Student: The target is a DUF6922 domain-containing protein from Clostridia, with this sequence: MKLPEDFKILFKNYNFEMLDTEKHKELIIKTVLANGNWEHIEKLFTFYSSNEIKDVFLKDFYGARELPIPTIYLWGSIFLDEKEYWEYRNMRSKMNLVEKWKQTRKIHK

The starting binder is a nanobody: QLQLVESGGGLVQAGGSMRLSCAASRNARDYPIGWHRQAPGKQRELVAKIFITVLRYADSVKGRFTISRDNTKNTVYLQMNSLKVEDTAVYYCAARLYNDPDDYWGQGTQVTVSS

Folding the sequences together gives this model.
């Protein structure tokens, strides 16, 4: 199945017309979780089940860890078990504040 | 700033039901939000969370508790059925804004389940 046109902006470095929701599931899910706005994210859950999205997130988390830190911080809070999420947050809280600024916008300072 | 205000707690008999509410001062759609609880002398534990269509429950409450959200009221609900004495705790509404290193917590509401 093809993605709606409003997703095209997220995939400028790909041939958007060749993207297929079955063949490119991992790419589509990871790209939308990392870079999508709220409308993109809501639509993502109409194409894939919550379990499919969770599985792709977990595969990244326990594998190459390519998802951005803010994406992990948000989605880990609901997809990871509490012990692993707490361990991730503890490690994250010890990271250099400059790195945190690079991953998030300058707000709440 | 995000403000969370819990309501609906109190005393209930074992086997009974109770509904907690958490009113959020910002759009509740945009972040994971849910409930944690802390019994005396125990660590705070997750009860339930909701984000988009994703729901998560602690094993100890699956099938008995239901989390839901009303985006028009910026309110999250915890429907608690078949309550047990071990559900006795202070229940906290909590949320994570992805651009903030700390969680936001409400003041808590006491739930006491009598045998």
């Amino acid at each position: 199945m093809k993605l709606p046109e409003d997703f095209k902006i997220l995939f400028k470095n790909y041939n958007f017309e060749m993207l297929d929701t079955e063949k490119h599931k991992e790419l589509i899910i990871k790209t939308v979780l990392a870079n999508g706005n709220w409308e993109h994210i809501e639509k993502l859950f109409t194409f894939y089940s919550s379990n499919e999205i969770k599985d792709v997130f977990l595969k990244d988390f326990y594998g190459a860890r390519e998802l951005p830190i803010p994406t992990i911080y948000l989605w880990g809070s609901i997809f990871l078990d509490e012990k692993e999420y707490w361990e991730y947050r503890n490690m994250r809280s010890k990271m250099n504040l400059v790195e945190k600024w690079k991953q998030t916008r300058k707000i709440h300072k | 700033q995000l403000q969370l205000v819990e309501s609906g707690g109190g005393l209930v008999q074992a086997g009974g039901s109770m509904r907690l509410s958490c009113a959020a001062s910002r759009n509740a759609r945009d972040y994971p939000i849910g409930w944690h609880r802390q019994a005396p002398g125990k660590q705070r534990e997750l009860v339930a969370k909701i984000f988009i269509t994703v729901l998560r429950y602690a094993d100890s409450v699956k099938g008995r508790f239901t989390i839901s959200r009303d985006n028009t009221k910026n309110t999250v609900y915890l429907q608690m059925n078949s309550l047990k004495v071990e559900d006795t705790a202070v229940y906290y509404c909590a949320a994570r804004l992805y651009n903030d290193p700390d969680d936001y917590w409400g003041q808590g509401t006491q739930v006491t389940v009598s045998s």

Tutor: All structures and binding outcomes here are computed predictions, untested by experiment.

Student: The first design makes the binder edits K49→N, R96→Q and D102→M. K49 hydrogen-bonds to the backbone of target S77, R96 bonds to target Y85 and lies against the like-charged R89, and D102 has no steady contact. What happens?

Tutor: It is predicted to bind worse than the start, which remains our reference, the best design so far. No reliable pose emerges. Losing the hydrogen bonds may outweigh any relief of charge repulsion.

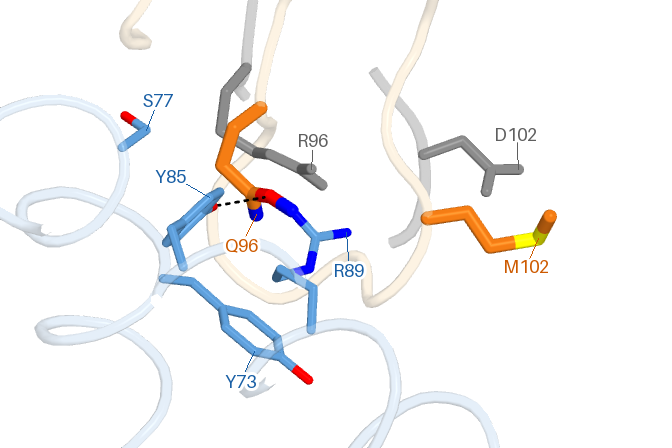
Binder edits R96→Q and D102→M, with old side chains gray, new ones orange, and target Y73, S77, Y85 and R89 blue. Here and below, any dashes link polar atoms that lie close in one sampled model; the text goes by what most predictions agree on, which may be fewer bonds.

Student: What about F51→D, R96→N and Y98→I? Besides R96's contacts, this involves F51 against target W38, L74 and W75, and Y98 against target P70 and L74.

Tutor: This is also a poorer predicted binder, and it cannot be placed with confidence. Burying a charged aspartate among hydrophobic residues is a plausible cause, though the other edits may contribute.

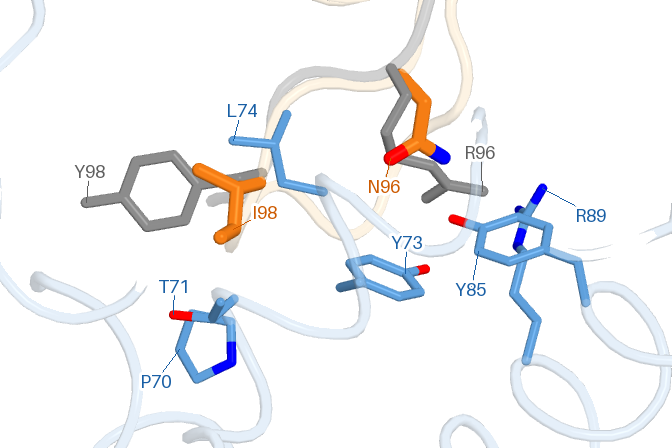
Y98→I and R96→N, laid onto the reference pose, near target P70, L74, Y85 and R89.

Student: And D30→N with F51→L? D30, in CDR1, touches target W38, as does F51 from CDR2.

Tutor: The design is predicted to bind far better and becomes the reference. Both new residues keep the old partners, while binder I52, R96 and Y98 gain contacts with target E42, W86 and Y73, respectively. Leucine may fit the hydrophobic patch more easily, and a neutral amide may suit the neighborhood of acidic E42, but neither edit is tested alone.

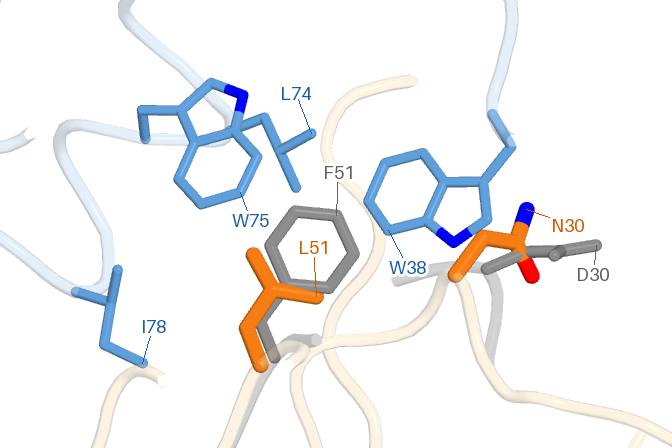
F51→L and D30→N with target W38, L74, W75 and I78.

Student: Next come N30→W, P32→Q and L51→Q. On the target, N30 touches W38, P32 touches L74, and L51 touches both, plus W75.

Tutor: That gives a far poorer predicted binder, with a shifted pose. W30 reaches target W38 and E42, and Q32 hydrogen-bonds to target S77, but Q51 retains only W75. The new contacts probably cannot make up for a polar group in the hydrophobic patch.

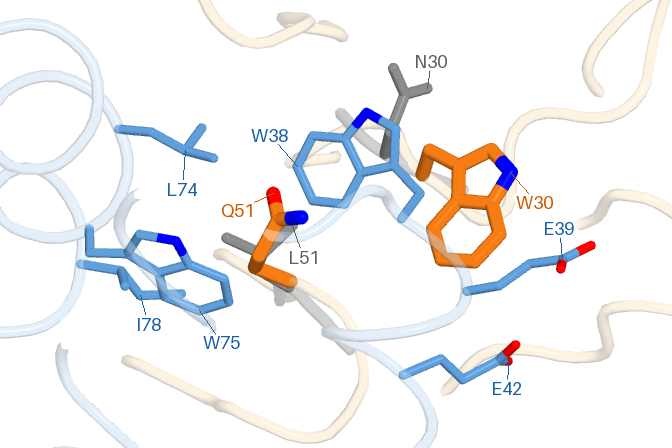
L51→Q and N30→W with target W38, E42, L74 and W75.

Student: How do I52→V, R56→N and P101→E fare? In CDR2, I52 lies against target W38, E42, F45 and W75, and R56 bonds to the backbone of target L80. P101 has no stable partner in the reference.

Tutor: This design is predicted to bind better, so all three edits carry forward. V52 keeps W38 and F45, N56 bonds to the backbone of target I78, and E101 finds no steady contact. Shorter side chains may let CDR2 settle more comfortably, although the credit cannot be divided.

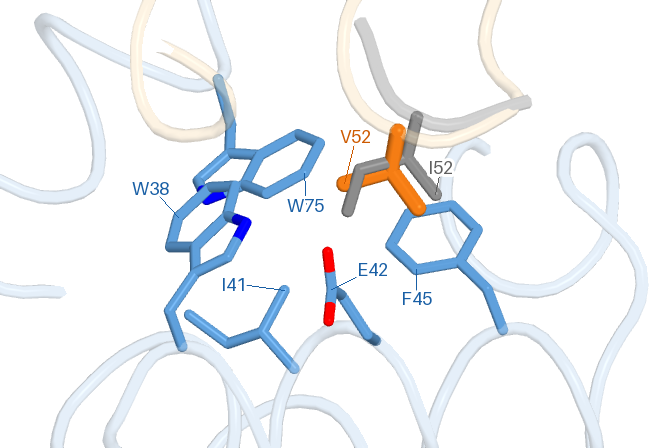
I52→V with target W38, E42, F45 and W75.

Student: Then V54→A, Y98→F and N99→K? V54 rests on target F45, I78 and F79. In CDR3, Y98 touches target Y85 and bonds through its backbone to target R89, which N99 grazes.

Tutor: It is predicted to bind about as well, and the reference stays. A54 loses F45, while F98 trades Y85 for target P70, Y73 and L74 and keeps the backbone bond. K99 still grazes R89. Binder L51 also loses target I78, and binder T53 its bond to target S50, so gains and losses may cancel.

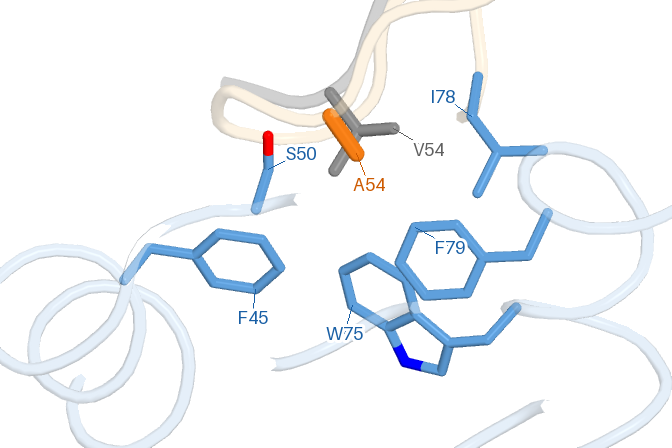
V54→A with target F45, I78 and F79.

Student: Suppose V54→A, at that same hydrophobic contact, comes with L55→T. L55 has no consistent target partner.

Tutor: The result is a far poorer predicted binder, without a dependable pose. The previous design tolerates A54, which casts suspicion on T55 or this particular combination, but the contacts don't explain the drop.

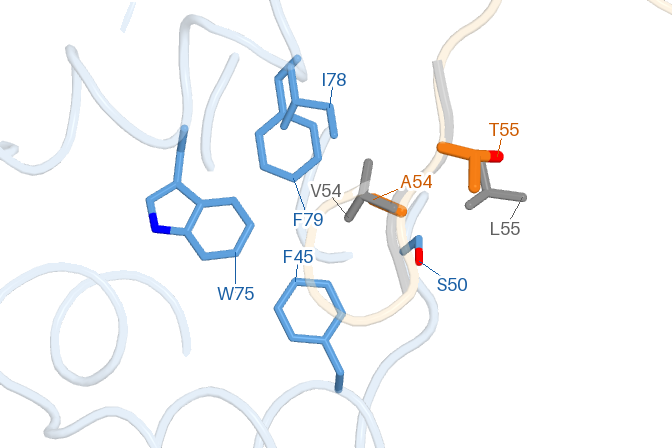
V54→A and L55→T, laid onto the reference pose, near target F45, I78 and F79.

Student: What of V54→T, L97→D and Y98→N? V54 sits on its hydrophobic patch, Y98 meets target Y85, and the backbones of L97 and Y98 bond to target R89.

Tutor: It is predicted to bind far worse, and its placement is uncertain. Backbone bonds need no particular side chain, so lost hydrophobic surface or an altered CDR3 shape may be responsible.

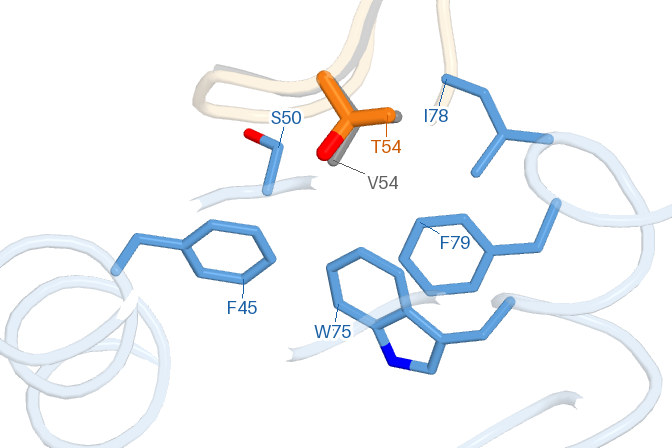
V54→T, laid onto the reference pose, near target F45, I78 and F79.

Student: Now N30→D, V52→S and N56→Q. On the target, N30 touches W38, V52 touches W38 and F45, and N56 bonds to the backbone of I78.

Tutor: Together they make a far poorer predicted binder. D30 adds a hydrogen bond to W38, but S52 loses F45 and Q56 only brushes I78. Binder P32 and T53 also lose target L74 and S50. Serine is probably too small and polar for F45, and glutamine may be too long for asparagine's bond.

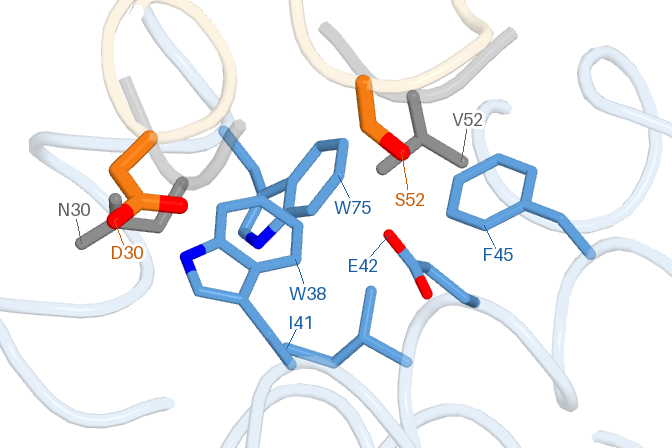
V52→S and N30→D with target W38, E42 and F45.

Student: What about R29→A, N30→S and I50→T? R29 forms a salt bridge with target E42 and, like N30, lies against target W38. I50 just reaches target I78.

Tutor: This one is predicted to bind far worse, with no trustworthy pose. Alanine cannot form the salt bridge and offers the tryptophan little surface, which may be part of the reason.

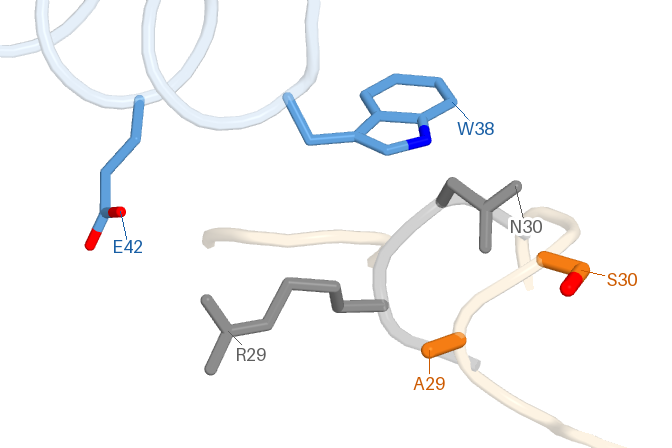
R29→A and N30→S with target W38 and E42.

Student: And P32→M, T53→S and V54→S? P32 touches target L74, T53 hydrogen-bonds to target S50, and V54 covers target F45, I78 and F79.

Tutor: Again the design is a far poorer predicted binder, and no pose is convincing. Serine keeps threonine's hydroxyl, but both serines strip nonpolar surface from CDR2, and replacing proline may loosen CDR1.

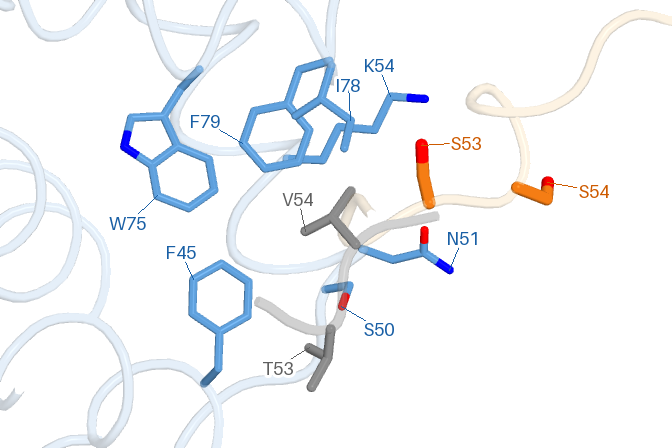
V54→S and T53→S, laid onto the reference pose, near target F45, S50, I78 and F79.

Student: Another design has P32→N, T53→I and N99→E, changing the residues that meet target L74, S50 and, faintly, R89.

Tutor: It is predicted to bind far worse. N32 hydrogen-bonds to the backbone and side chain of target S77, I53 lies on target F45, and E99 has no steady partner. Polar groups must shed water to pair up, so the new bonds may not repay the lost L74 and S50 contacts.

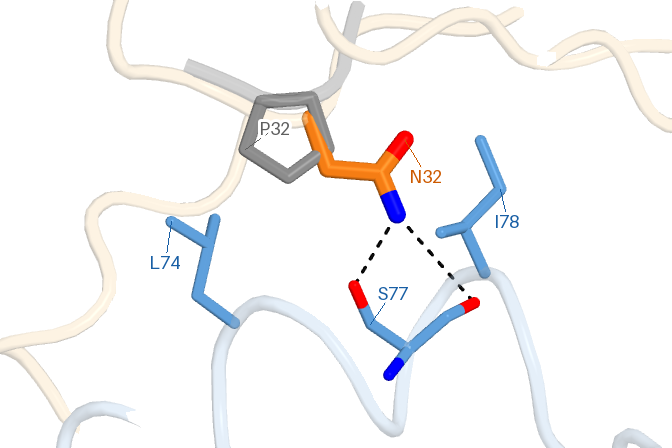
P32→N with target L74, S77 and I78.

Student: What if CDR1 takes N30→W and P32→Y, where it touches target W38 and L74?

Tutor: That is a far poorer predicted binder. The pose moves, W30 only skims W38, and Y32 holds no contact, leaving L74 to binder Y31. The large rings probably don't fit the original arrangement.

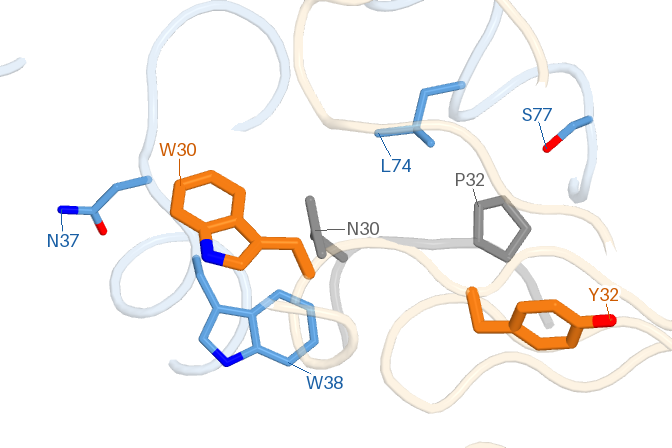
N30→W and P32→Y with target N37, W38, L74 and S77.

Student: How about V54→A, Y98→F and D100→G? V54 touches target F45, I78 and F79, Y98 meets target Y85 and R89, and D100 has no stable contact.

Tutor: The design is predicted to bind better and becomes the reference. F98 nestles among target Y73, S77, Y85 and W86, keeping its backbone bond to R89. A54 retains only F79, and binder T53 loses its bond to target S50. The earlier design with A54 and F98 only matches the same reference, so the difference lies in gaining G100 or keeping N99. Glycine makes no steady contact, but it may help CDR3 bend to seat the ring.

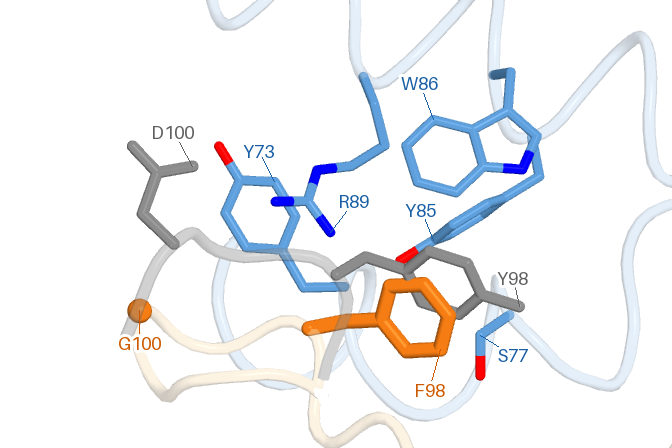
Y98→F and D100→G with target Y73, S77, Y85, W86 and R89.

Student: Next are P32→L, L55→T and L97→E. P32 rests on target L74, while L55 and L97 lightly touch target I78 and L74, respectively.

Tutor: It is a comparable predicted binder, so the reference is kept. L32 meets I78, T55 still brushes it, and E97 has no steady contact. Binder F98 gains target W38 and I41. Leucine may be an adequate nonpolar substitute for proline, and the other two positions have little contact to lose.

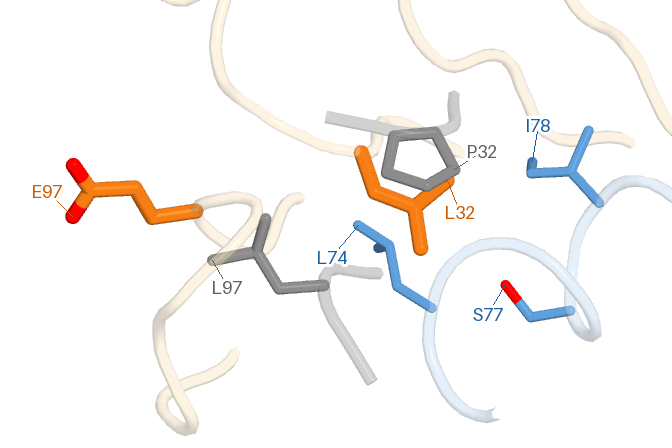
P32→L and L97→E with target L74, S77 and I78.

Student: And L55→T, N56→K and N99→K? N56 lies on target I78 and bonds to the backbones of I78 and L80. L55 and N99 graze target I78 and Y73, respectively.

Tutor: This design is predicted to bind far worse and has no reliable pose. T55 and K99 each appear in a design that holds level, so K56 is the likeliest cause. A long, charged lysine would struggle to copy the short amide's bonds.

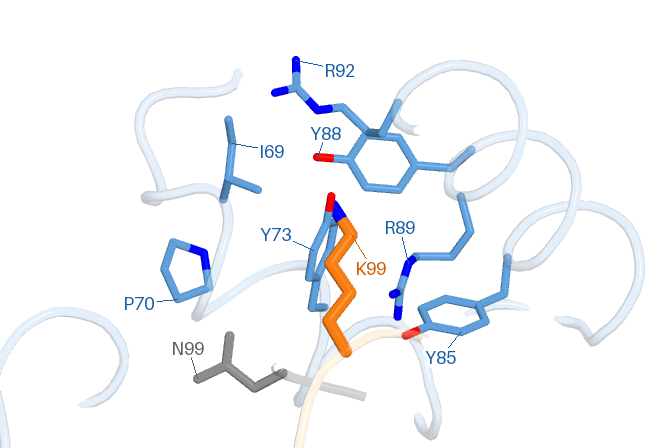
N99→K, laid onto the reference pose, near target Y73, Y85, R89 and R92.

Student: Which design is best overall?

Tutor: The one carrying D30→N, F51→L, I52→V, V54→A, R56→N, Y98→F, D100→G and P101→E. It is a far better predicted binder than the start, with a confidently modelled interface: QLQLVESGGGLVQAGGSMRLSCAASRNARNYPIGWHRQAPGKQRELVAKILVTALNYADSVKGRFTISRDNTKNTVYLQMNSLKVEDTAVYYCAARLFNGEDDYWGQGTQVTVSS

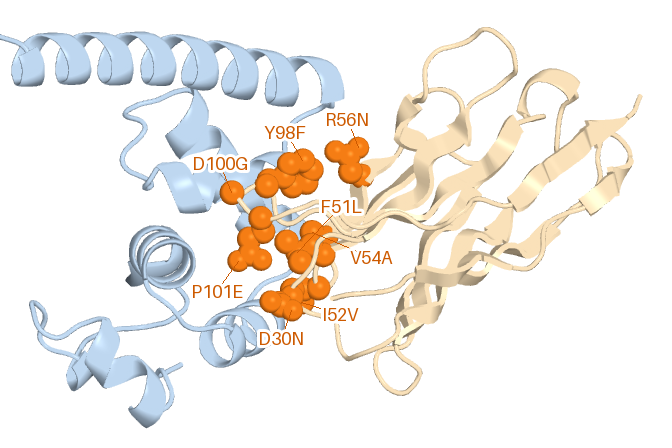
The final complex, with the target pale blue, the binder pale orange and side chains that differ from the start as orange spheres.

Student: So what does this target want from a binder?

Tutor: The predictions favor modest hydrophobic side chains in CDR2: L51 against target W38, L74, W75 and I78, V52 against W38 and F45, and A54 against F79. In CDR3 they favor an aromatic F98 among target Y73, Y85 and W86, accompanied by G100.

Around that core, they favor keeping binder R29's salt bridge to target E42, neutral N30 on target W38, a compact nonpolar residue at binder position 32, and framework L46 against target E82. Binder K49 and N56 supply hydrogen bonds to the target backbone at S77, I78 and L80.

They disfavor designs with polar residues at binder positions 51, 52 or 54, large rings at 30 and 32, or glutamine or lysine at 56. Because the edits come in groups, each single-position preference remains an inference.